Engineer: How does a nanobody grip a site that mixes proline-rich loops and exposed backbone with a helical stretch bearing both greasy and charged side chains? The target is a cupin domain from Panacagrimonas perspica.

Target sequence: MSTKPFVVGPDQRPSALSVMGAKITPLAPEAAMSDLQVTYQTGEEGVGPPPHSHNWDESFFITKGEVLFTCDGSTSKCNAGTFVHVLGGTVHAFSFGPGGGEILEITGKGSNAIRMFTDISQESARVR

Starting nanobody: EVQLVESGGGLVQAGGSLRLSCVASGITLNFYFQAWYRQPPGNERDWVATIMLGETHYADSVKGRFTVSRDNAKNTLYLQMNSLEPEDTATYYCWDGIRRIWGQGTLVTVSS

Here is the predicted structure of the unmutated complex.
């Protein structure tokens, strides 16, 4: 639970995680946030998860480039400035379009998004 | 070296069943994201099924007929395909999201 307001500059962010080809940077320490998890994500063309769902809501805002967003069989091209909101339980996918892209991702209380990204990053670094 | 190797494809009559296997080496499949895709002749690769954190998700065209599963002890991803239709004819690929690698594919042909 957060004890007070804070400001985190670009040089003060938690360390970036490497997640399935994307760079995912939490914007604040997870323990400092009470109701939200927020990450900044960047990737090259084609990077993104396959269709999947989870029981929490997810939003993202495209800050640079484009994202191909797929939901319920339909694909939308989302340019910088576009806001996308996905309700929990909805099957969705996205991938960065030509030239790559950057997004801000927001998930609500009860999501394990940053923990999941951390676990994926650690597994991808293991050599078997 | 990291590899995914699919097997189990072949020729089957409509209404039949096949089970595809994807054996991983150089990585452990017991985490997070794996998926099956398929590429019908002359078409682009289409998503079929995902297994993520123990949950499974399916394309509408295969729901109720296909089941994805994972055997962590054998480091193997499976796709059970029942009630096969000619439209299921494709090369099937497994995919591991952790390292973003594809297998080489296994051909499934469903005849009328």
């Amino acid at each position: 639970m957060s004890t007070k307001p804070f400001v985190v500059g670009p040089d003060q962010r938690p360390s970036a995680l490497s997640v399935m080809g994307a760079k995912i940077t939490p914007l604040a320490p997870e323990a400092a946030m009470s109701d939200l998890q927020v990450t900044y994500q960047t990737g090259e063309e084609g990077v993104g998860p396959p269709p999947h769902s989870h029981n929490w809501d997810e939003s993202f805002f495209i800050t640079k480039g484009e994202v191909l967003f797929t939901c319920d069989g339909s694909t939308s091209k989302c340019n910088a400035g576009t806001f996308v909101h996905v309700l929990g339980g909805t099957v969705h996918a996205f991938s960065f379009g030509p030239g790559g892209g950057e997004i801000l991702e927001i998930t609500g209380k009860g999501s394990n998004a940053i923990r999941m990204f951390t676990d994926i990053s650690q597994e991808s670094a293991r050599v078997r | 070296e990291v590899q995914l190797v699919e097997s189990g494809g072949g020729l089957v009559q409509a209404g039949g069943s096949l089970r595809l296997s994807c054996v991983a080496s150089g990585i452990t499949l017991n985490f997070y994201f794996q998926a099956w895709y398929r590429q019908p002749p002359g078409n682009e690769r289409d998503w079929v099924a995902t297994i993520m954190l123990g949950e499974t998700h399916y394309a509408d065209s295969v729901k109720g007929r296909f089941t994805v599963s994972r055997d962590n002890a054998k480091n193997t991803l499976y796709l059970q395909m029942n009630s096969l239709e000619p439209e299921d004819t494709a090369t099937y690929y497994c995919w591991d999201g952790i390292r973003r690698i594809w297998g080489q594919g296994t051909l499934v042909t469903v005849s009328s």

Analyst: The structures are modelled, so every effect on binding is a prediction, not a measurement. Numbering is sequential along each chain. Replacements are always in the binder, and the residues they touch are the target's. The parent is the best design so far.

Engineer: Take Thr28Ser/Phe33Lys/His57Leu. In CDR1, Thr28 grazes Glu123 and Arg128, and Phe33 rests on Met20, Pro50 and His52. His57 in CDR2 touches His52 and hydrogen-bonds to Ser53. Does this compromise predicted binding relative to the parent?

Analyst: Yes, it does, and the parent stays. The variant has no reliable pose. A charge against a largely nonpolar patch or a lost hydrogen bond could be responsible.

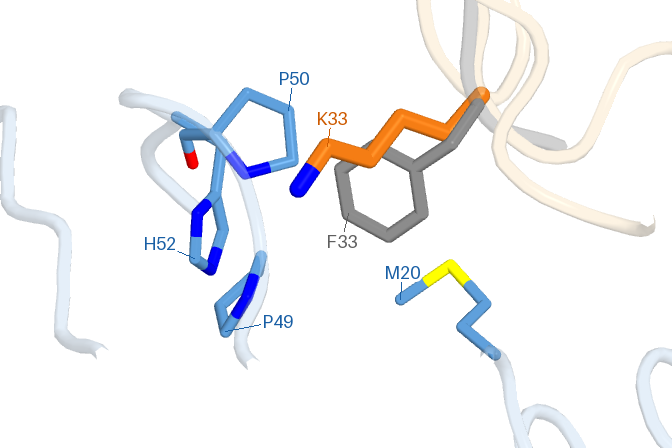
Phe33Lys laid onto the parent's pose near target Met20, Pro50 and His52, with the old side chain gray, the new one orange and target residues blue. The close-ups each come from a single predicted structure, whose polar contacts are dashed; the text goes by what most predictions agree on, which may be fewer bonds.

Engineer: Ile98 in CDR3 lies against the target's helical Ile120, Glu123 and Ser124. Does Ile98Val weaken or strengthen binding?

Analyst: Neither; predicted binding is steady, and the parent stays. Valine reaches the same residues, which suggests that isoleucine's extra carbon adds little.

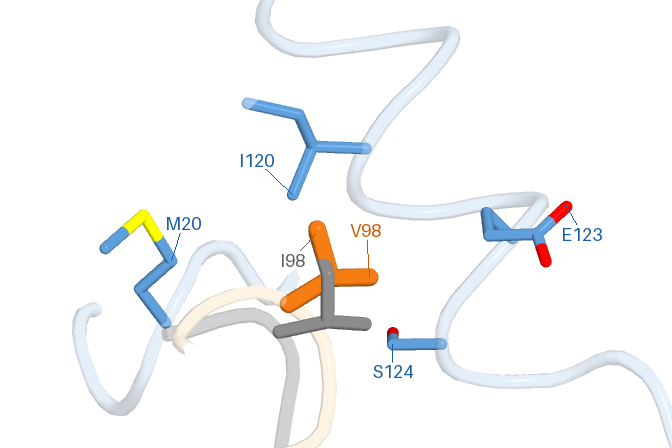
Ile98Val beside target Ile120, Glu123 and Ser124.

Engineer: Gly26 in CDR1 only brushes Arg128. What is the net effect of Gly26Asn?

Analyst: A net gain in predicted binding, making this the parent. Asn26 has no lasting contact with the target, so the contacts don't explain the gain.

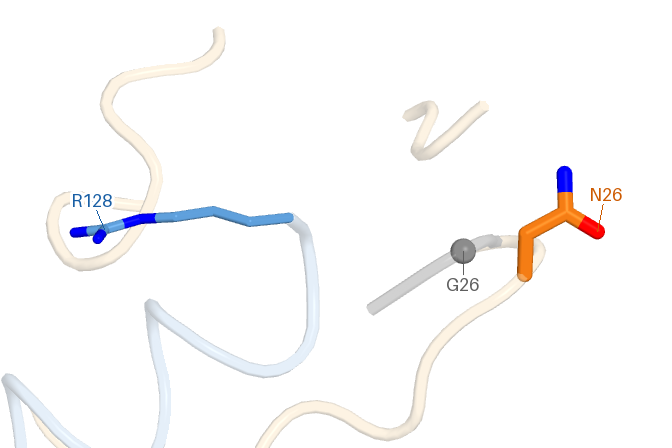
Gly26Asn with target Arg128.

Engineer: In this parent, Tyr32 has no stable contact, Phe33 covers Met20, Pro49, Pro50 and His52, and Arg100 in CDR3 leans on Met20. Can Tyr32Ile/Phe33Leu/Arg100Glu be regarded as beneficial?

Analyst: No, it is predicted to be highly detrimental and is dropped. No dependable pose emerges. Reversing the charge at binder position 100 or removing both aromatic rings may be costly, but their effects can't be separated.

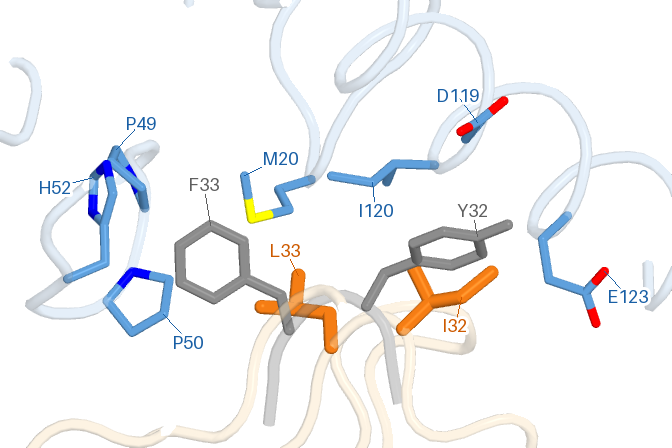
Phe33Leu and Tyr32Ile with target Met20, Pro50, His52 and Ile120.

Engineer: The binder's Met52, in CDR2, sits against the target's His52. Should Met52Tyr go into affinity maturation?

Analyst: No; it is predicted to undermine binding severely. Without a trustworthy pose the reason is a guess, but a rigid ring tipped with a hydroxyl may be hard to accommodate, since a buried hydroxyl needs a hydrogen-bond partner.

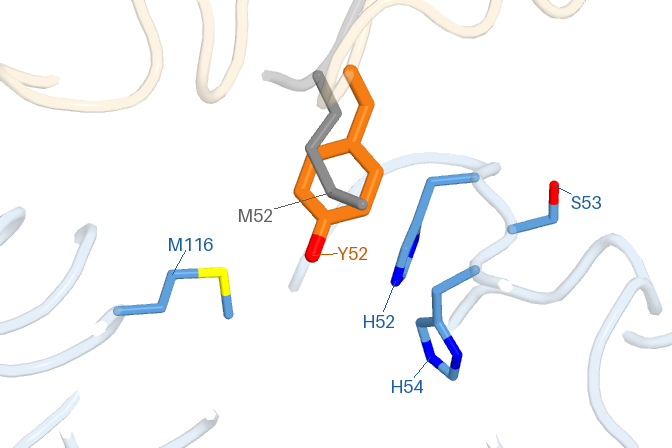
Met52Tyr with target His52, Ser53, His54 and Met116.

Engineer: Ile27 in CDR1 skims Glu123, Arg126 and Val127, Tyr32 has no regular partner, and Leu53 in CDR2 just reaches Met116. Does Ile27Asp/Tyr32His/Leu53Tyr compromise predicted binding?

Analyst: Yes, it does, so the parent is kept. The variant can't be placed with confidence, and such faint original contacts offer little explanation.

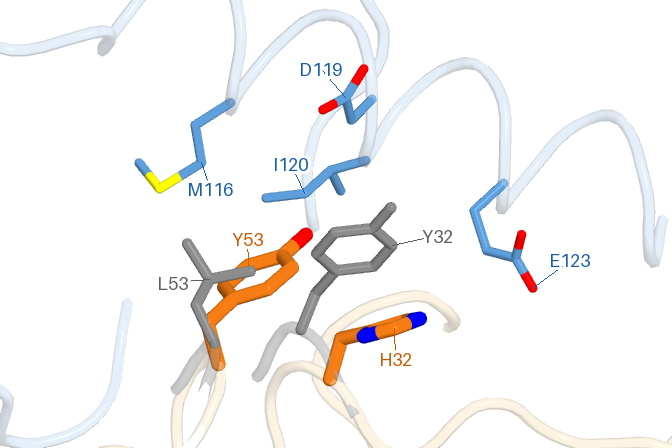
Leu53Tyr and Tyr32His with target Met116, Asp119, Ile120 and Glu123.

Engineer: Arg99 in CDR3 forms a salt bridge with Glu123 but sits near the like-charged Arg126. Does Arg99Lys weaken or strengthen binding?

Analyst: Neither; computed binding holds level, and the parent stands. Lys99 instead touches Val127 and hydrogen-bonds to its backbone. The salt bridge seems dispensable, perhaps because the nearby repulsion offsets it.

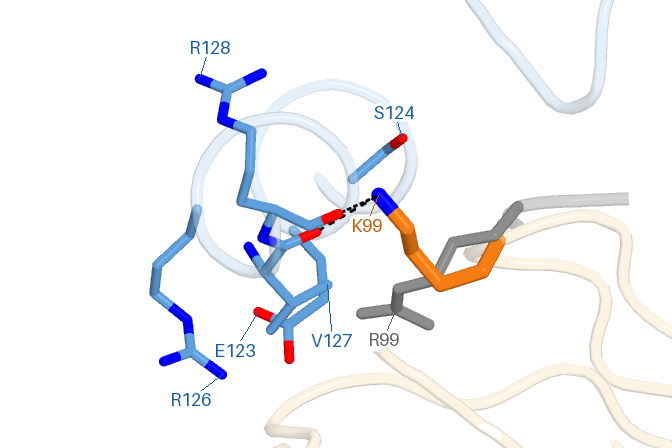
Arg99Lys with target Glu123, Arg126 and Val127.

Engineer: Binder Met52 and His57 both touch target His52, His57 hydrogen-bonds to Ser53, and Arg99 still lies by Glu123 and Arg126. What is the net effect of Met52Phe/His57Asn/Arg99Leu?

Analyst: A large net gain in predicted binding, and this becomes the parent. Phe52 spans His52 and Met116, Asn57 keeps a hydrogen bond to Ser53 and meets Val91, and Leu99 rests on Val127. The backbones of binder Asn30 and Ile98 also gain hydrogen bonds to Glu123 and Ser124, respectively.

Added nonpolar contact and relief of repulsion plausibly help, though no replacement earns the credit alone. The contrast with Met52Tyr suggests that the hydroxyl, more than the ring, is the difficulty there.

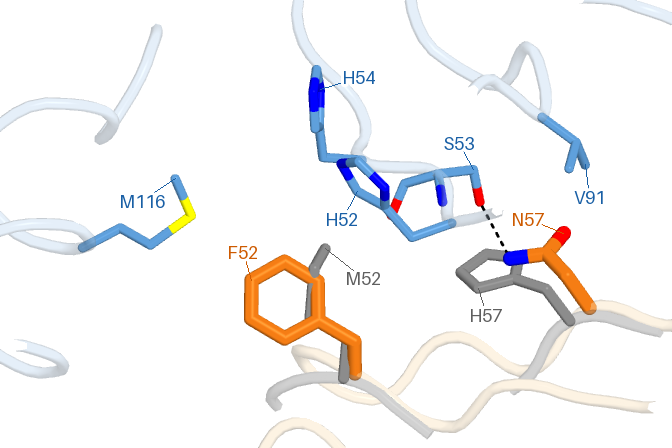
His57Asn and Met52Phe with target His52, Ser53, Val91 and Met116.

Engineer: Phe31 in CDR1 now lies on Asp119, Ile120 and Glu123. Phe33 covers its usual patch, and Ile98 meets Ile120, Glu123 and Ser124. Is Phe31Asn/Phe33Leu/Ile98Gln beneficial for engaging the target?

Analyst: No, it is predicted to be inconsequential and isn't kept. Asn31 lets go of the helix, Leu33 holds Met20 and both prolines but not His52, and Gln98 retains the backbone bond to Ser124. New contacts, including binder Ile27 and Thr28 with Glu123, may compensate. Leucine at position 33 thus appears tolerable in this setting.

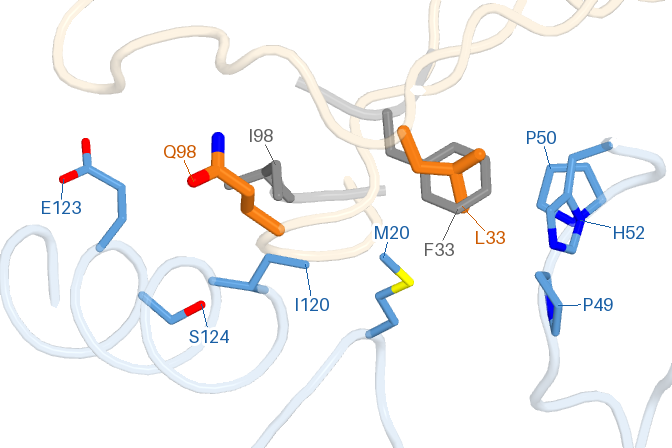
Ile98Gln and Phe33Leu with target Met20, Pro50, Ile120 and Ser124.

Engineer: Asn30 in CDR1 bonds through its backbone to Glu123, Leu53 nestles against Trp56 and Met116, and Arg100 touches Met20 and Gly21. Should Asn30Arg/Leu53Phe/Arg100Asp go into affinity maturation?

Analyst: No; modelled binding falls sharply. Arg30 and Asp100 make no persistent contact, and Phe53 keeps only Met116. An acid at binder position 100 again accompanies a large loss, which casts suspicion on it without isolating it.

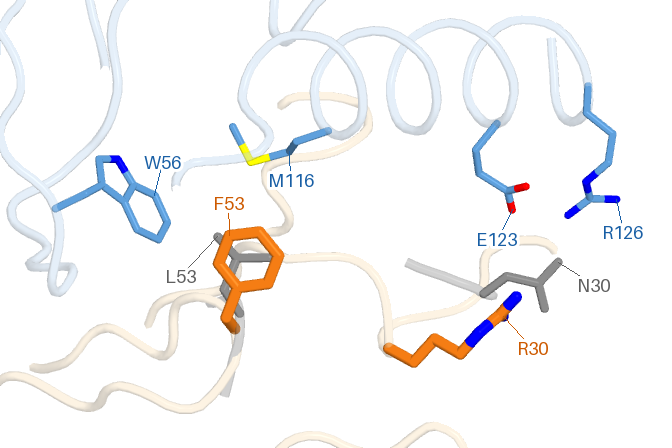
Leu53Phe and Asn30Arg with target Trp56, Met116, Glu123 and Arg126.

Engineer: Leu29 in CDR1 grazes Glu123, Arg126 and Val127, Leu53 touches Trp56 and Met116, and Ile98 lies along the helix. Does Leu29Asn/Leu53Glu/Ile98Val compromise predicted binding?

Analyst: Yes, it does, and the parent remains. Asn29 touches Glu123, Val98 keeps Ile120 and Glu123, and Glu53 loses hold of the target. Since Ile98Val alone is neutral in an earlier parent, a likelier cause is offering a carboxylate to tryptophan and methionine, although Asn29 could contribute.

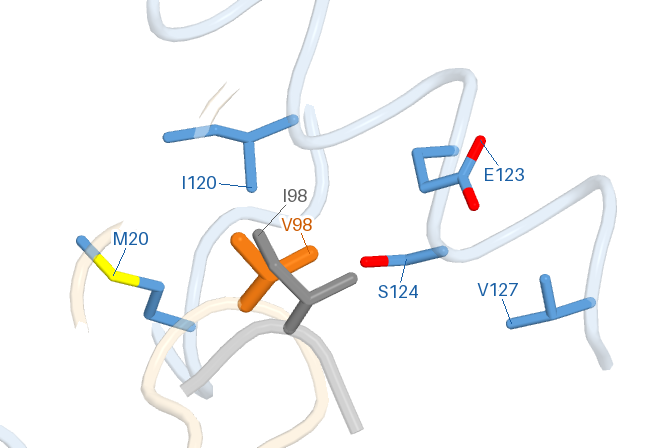
Ile98Val with target Ile120, Glu123, Ser124 and Val127.

Engineer: Tyr32 still lacks a steady partner, Phe33 covers Met20, Pro49, Pro50 and His52, and Glu55 in CDR2 brushes Ser53. Does Tyr32Phe/Phe33Met/Glu55Ile weaken or strengthen binding?

Analyst: It strengthens predicted binding and becomes the parent. Phe32 settles on Asp119, Ile120 and Glu123, taking over from binder Phe31. Met33 preserves the old ring's contacts, while Ile55 only skims Ser53 and His54. Shedding the hydroxyl may let the ring at position 32 sit better on the helix, but that replacement isn't tested alone.

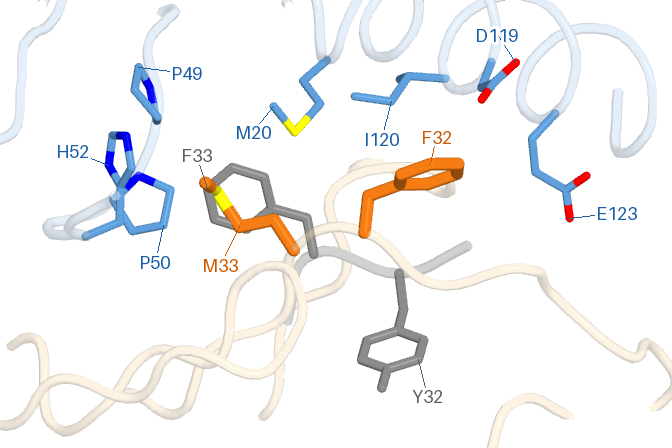
Phe33Met and Tyr32Phe with target Met20, Pro50, Asp119 and Ile120.

Engineer: Thr28 bonds through its backbone to Arg126, Gly97 in CDR3 hardly reaches Met20, and Ile98 touches Ile120 and Glu123. What is the net effect of Thr28Arg/Gly97Ala/Ile98Val?

Analyst: No net effect is predicted, so the parent stays. Arg28 keeps the backbone bond, and Val98 meets Glu123 and Ser124. Ala97 gains contact with Met20 as binder Met33 loses it, possibly an even trade.

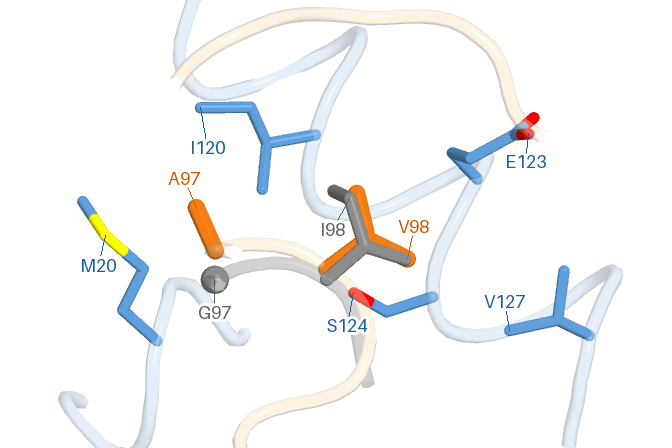
Ile98Val and Gly97Ala with target Met20, Glu123 and Ser124.

Engineer: Asn30 touches Glu123 and bonds to it through the backbone, Thr56 in CDR2 has no stable contact, and Ile98 rests on Ile120 and Glu123. Can Asn30Ser/Thr56Pro/Ile98Val be regarded as beneficial?

Analyst: No, it is inconsequential in the predictions, and the parent is unchanged. Ser30 adds a hydrogen bond to Glu123, Pro56 stays off the target, and Val98 touches Glu123 and Ser124. The extra bond may merely replace one with water.

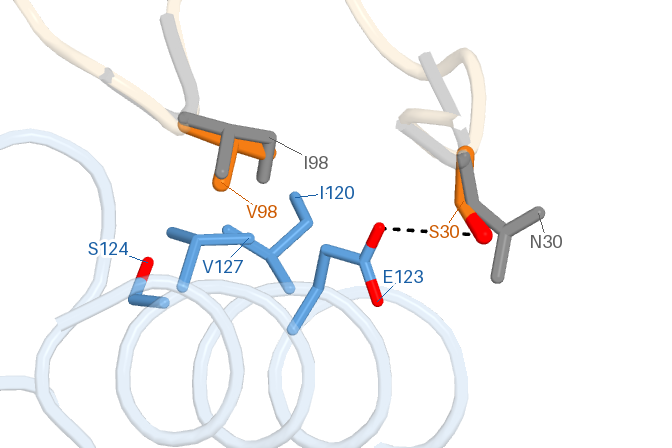
Ile98Val and Asn30Ser with target Ile120, Glu123 and Ser124.

Engineer: Thr28 and Asn30 use their backbones to bond to Arg126 and Glu123, while Thr50 in CDR2 hydrogen-bonds to the backbone of Pro51. Should Thr28Ile/Asn30Asp/Thr50Gly go into affinity maturation?

Analyst: No; it is expected to undermine binding badly. Ile28 and Asp30 keep their backbone bonds, but Gly50 loses the link to Pro51. Asp30 gains a salt bridge with Arg126 while approaching the like-charged Glu123, and binder Phe32 leaves Asp119 and Ile120. The missing threonine hydroxyl and the neighboring acids are both plausible causes.

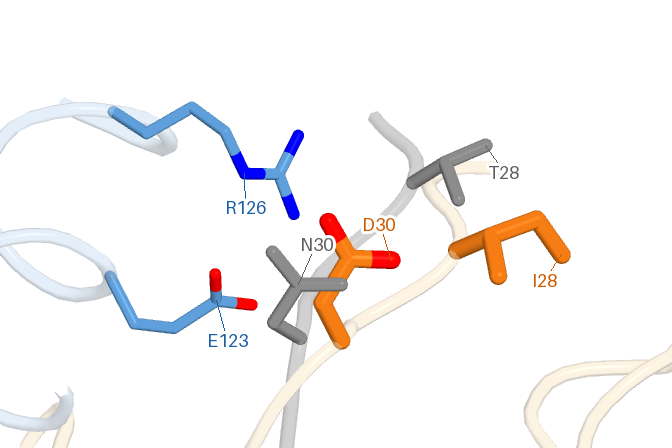
Asn30Asp and Thr28Ile with target Glu123 and Arg126.

Engineer: Thr28 and Asn30 make those same backbone bonds, while Asn57 touches His52 and Val91 and hydrogen-bonds to the side chain and backbone of Ser53. Does Thr28Val/Asn30Lys/Asn57Thr compromise predicted binding?

Analyst: No, it matches the parent, which is retained. All those contacts survive, probably because backbone bonds depend little on the side chain and threonine can stand in for asparagine as a small polar partner.

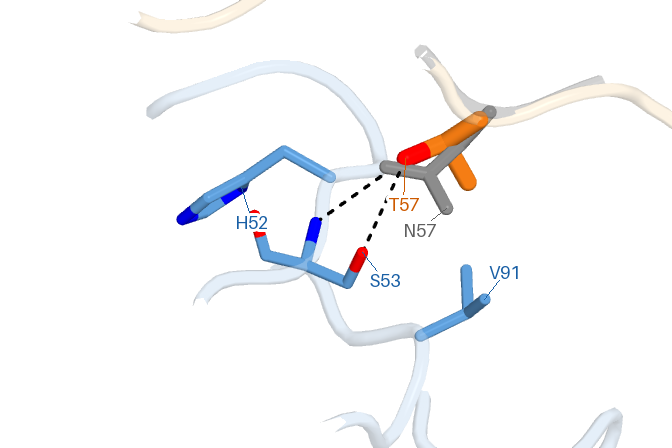
Asn57Thr with target His52, Ser53 and Val91.

Engineer: Which design is best overall?

Analyst: The one carrying Gly26Asn/Tyr32Phe/Phe33Met/Met52Phe/Glu55Ile/His57Asn/Arg99Leu. It is predicted to bind far better than the start, with a confidently modelled interface.

Its sequence: EVQLVESGGGLVQAGGSLRLSCVASNITLNFFMQAWYRQPPGNERDWVATIFLGITNYADSVKGRFTVSRDNAKNTLYLQMNSLEPEDTATYYCWDGILRIWGQGTLVTVSS

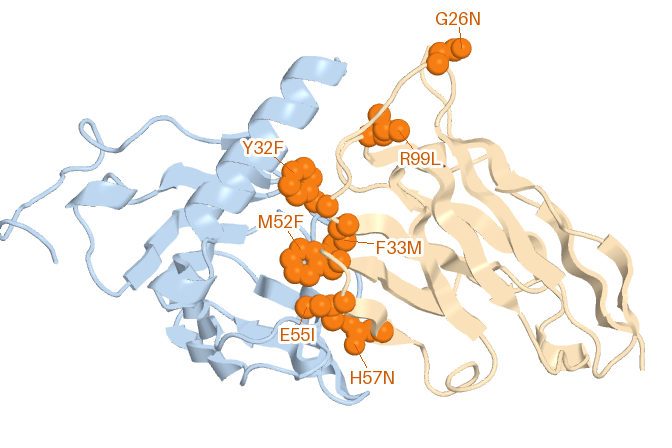
The whole final complex, with the target pale blue, the binder pale orange and side chains that differ from the start as orange spheres.

Engineer: What does this target want from a binder?

Analyst: Against the target's loops, the predictions favor a nonpolar side chain at binder position 33, over Met20, Pro49 and Pro50, with binder Trp47 and Trp95 on Pro51 and Pro50, respectively. They favor Thr50 bonding to the backbone of Pro51, Phe52 spanning the target's His52 and Met116, and asparagine or threonine at binder position 57 for Ser53.

Along the helix, they favor binder Phe32 on Ile120 and backbone bonds from positions 28 and 30 to Arg126 and Glu123. Those two positions accept several side chains, as does 98.

The clearest thing to avoid in the binder is tyrosine at 52. On the less certain evidence of combined replacements, the predictions also favor keeping Thr50, Leu53 and Arg100, and avoiding lysine at 33 and acids at 30, 53 and 100.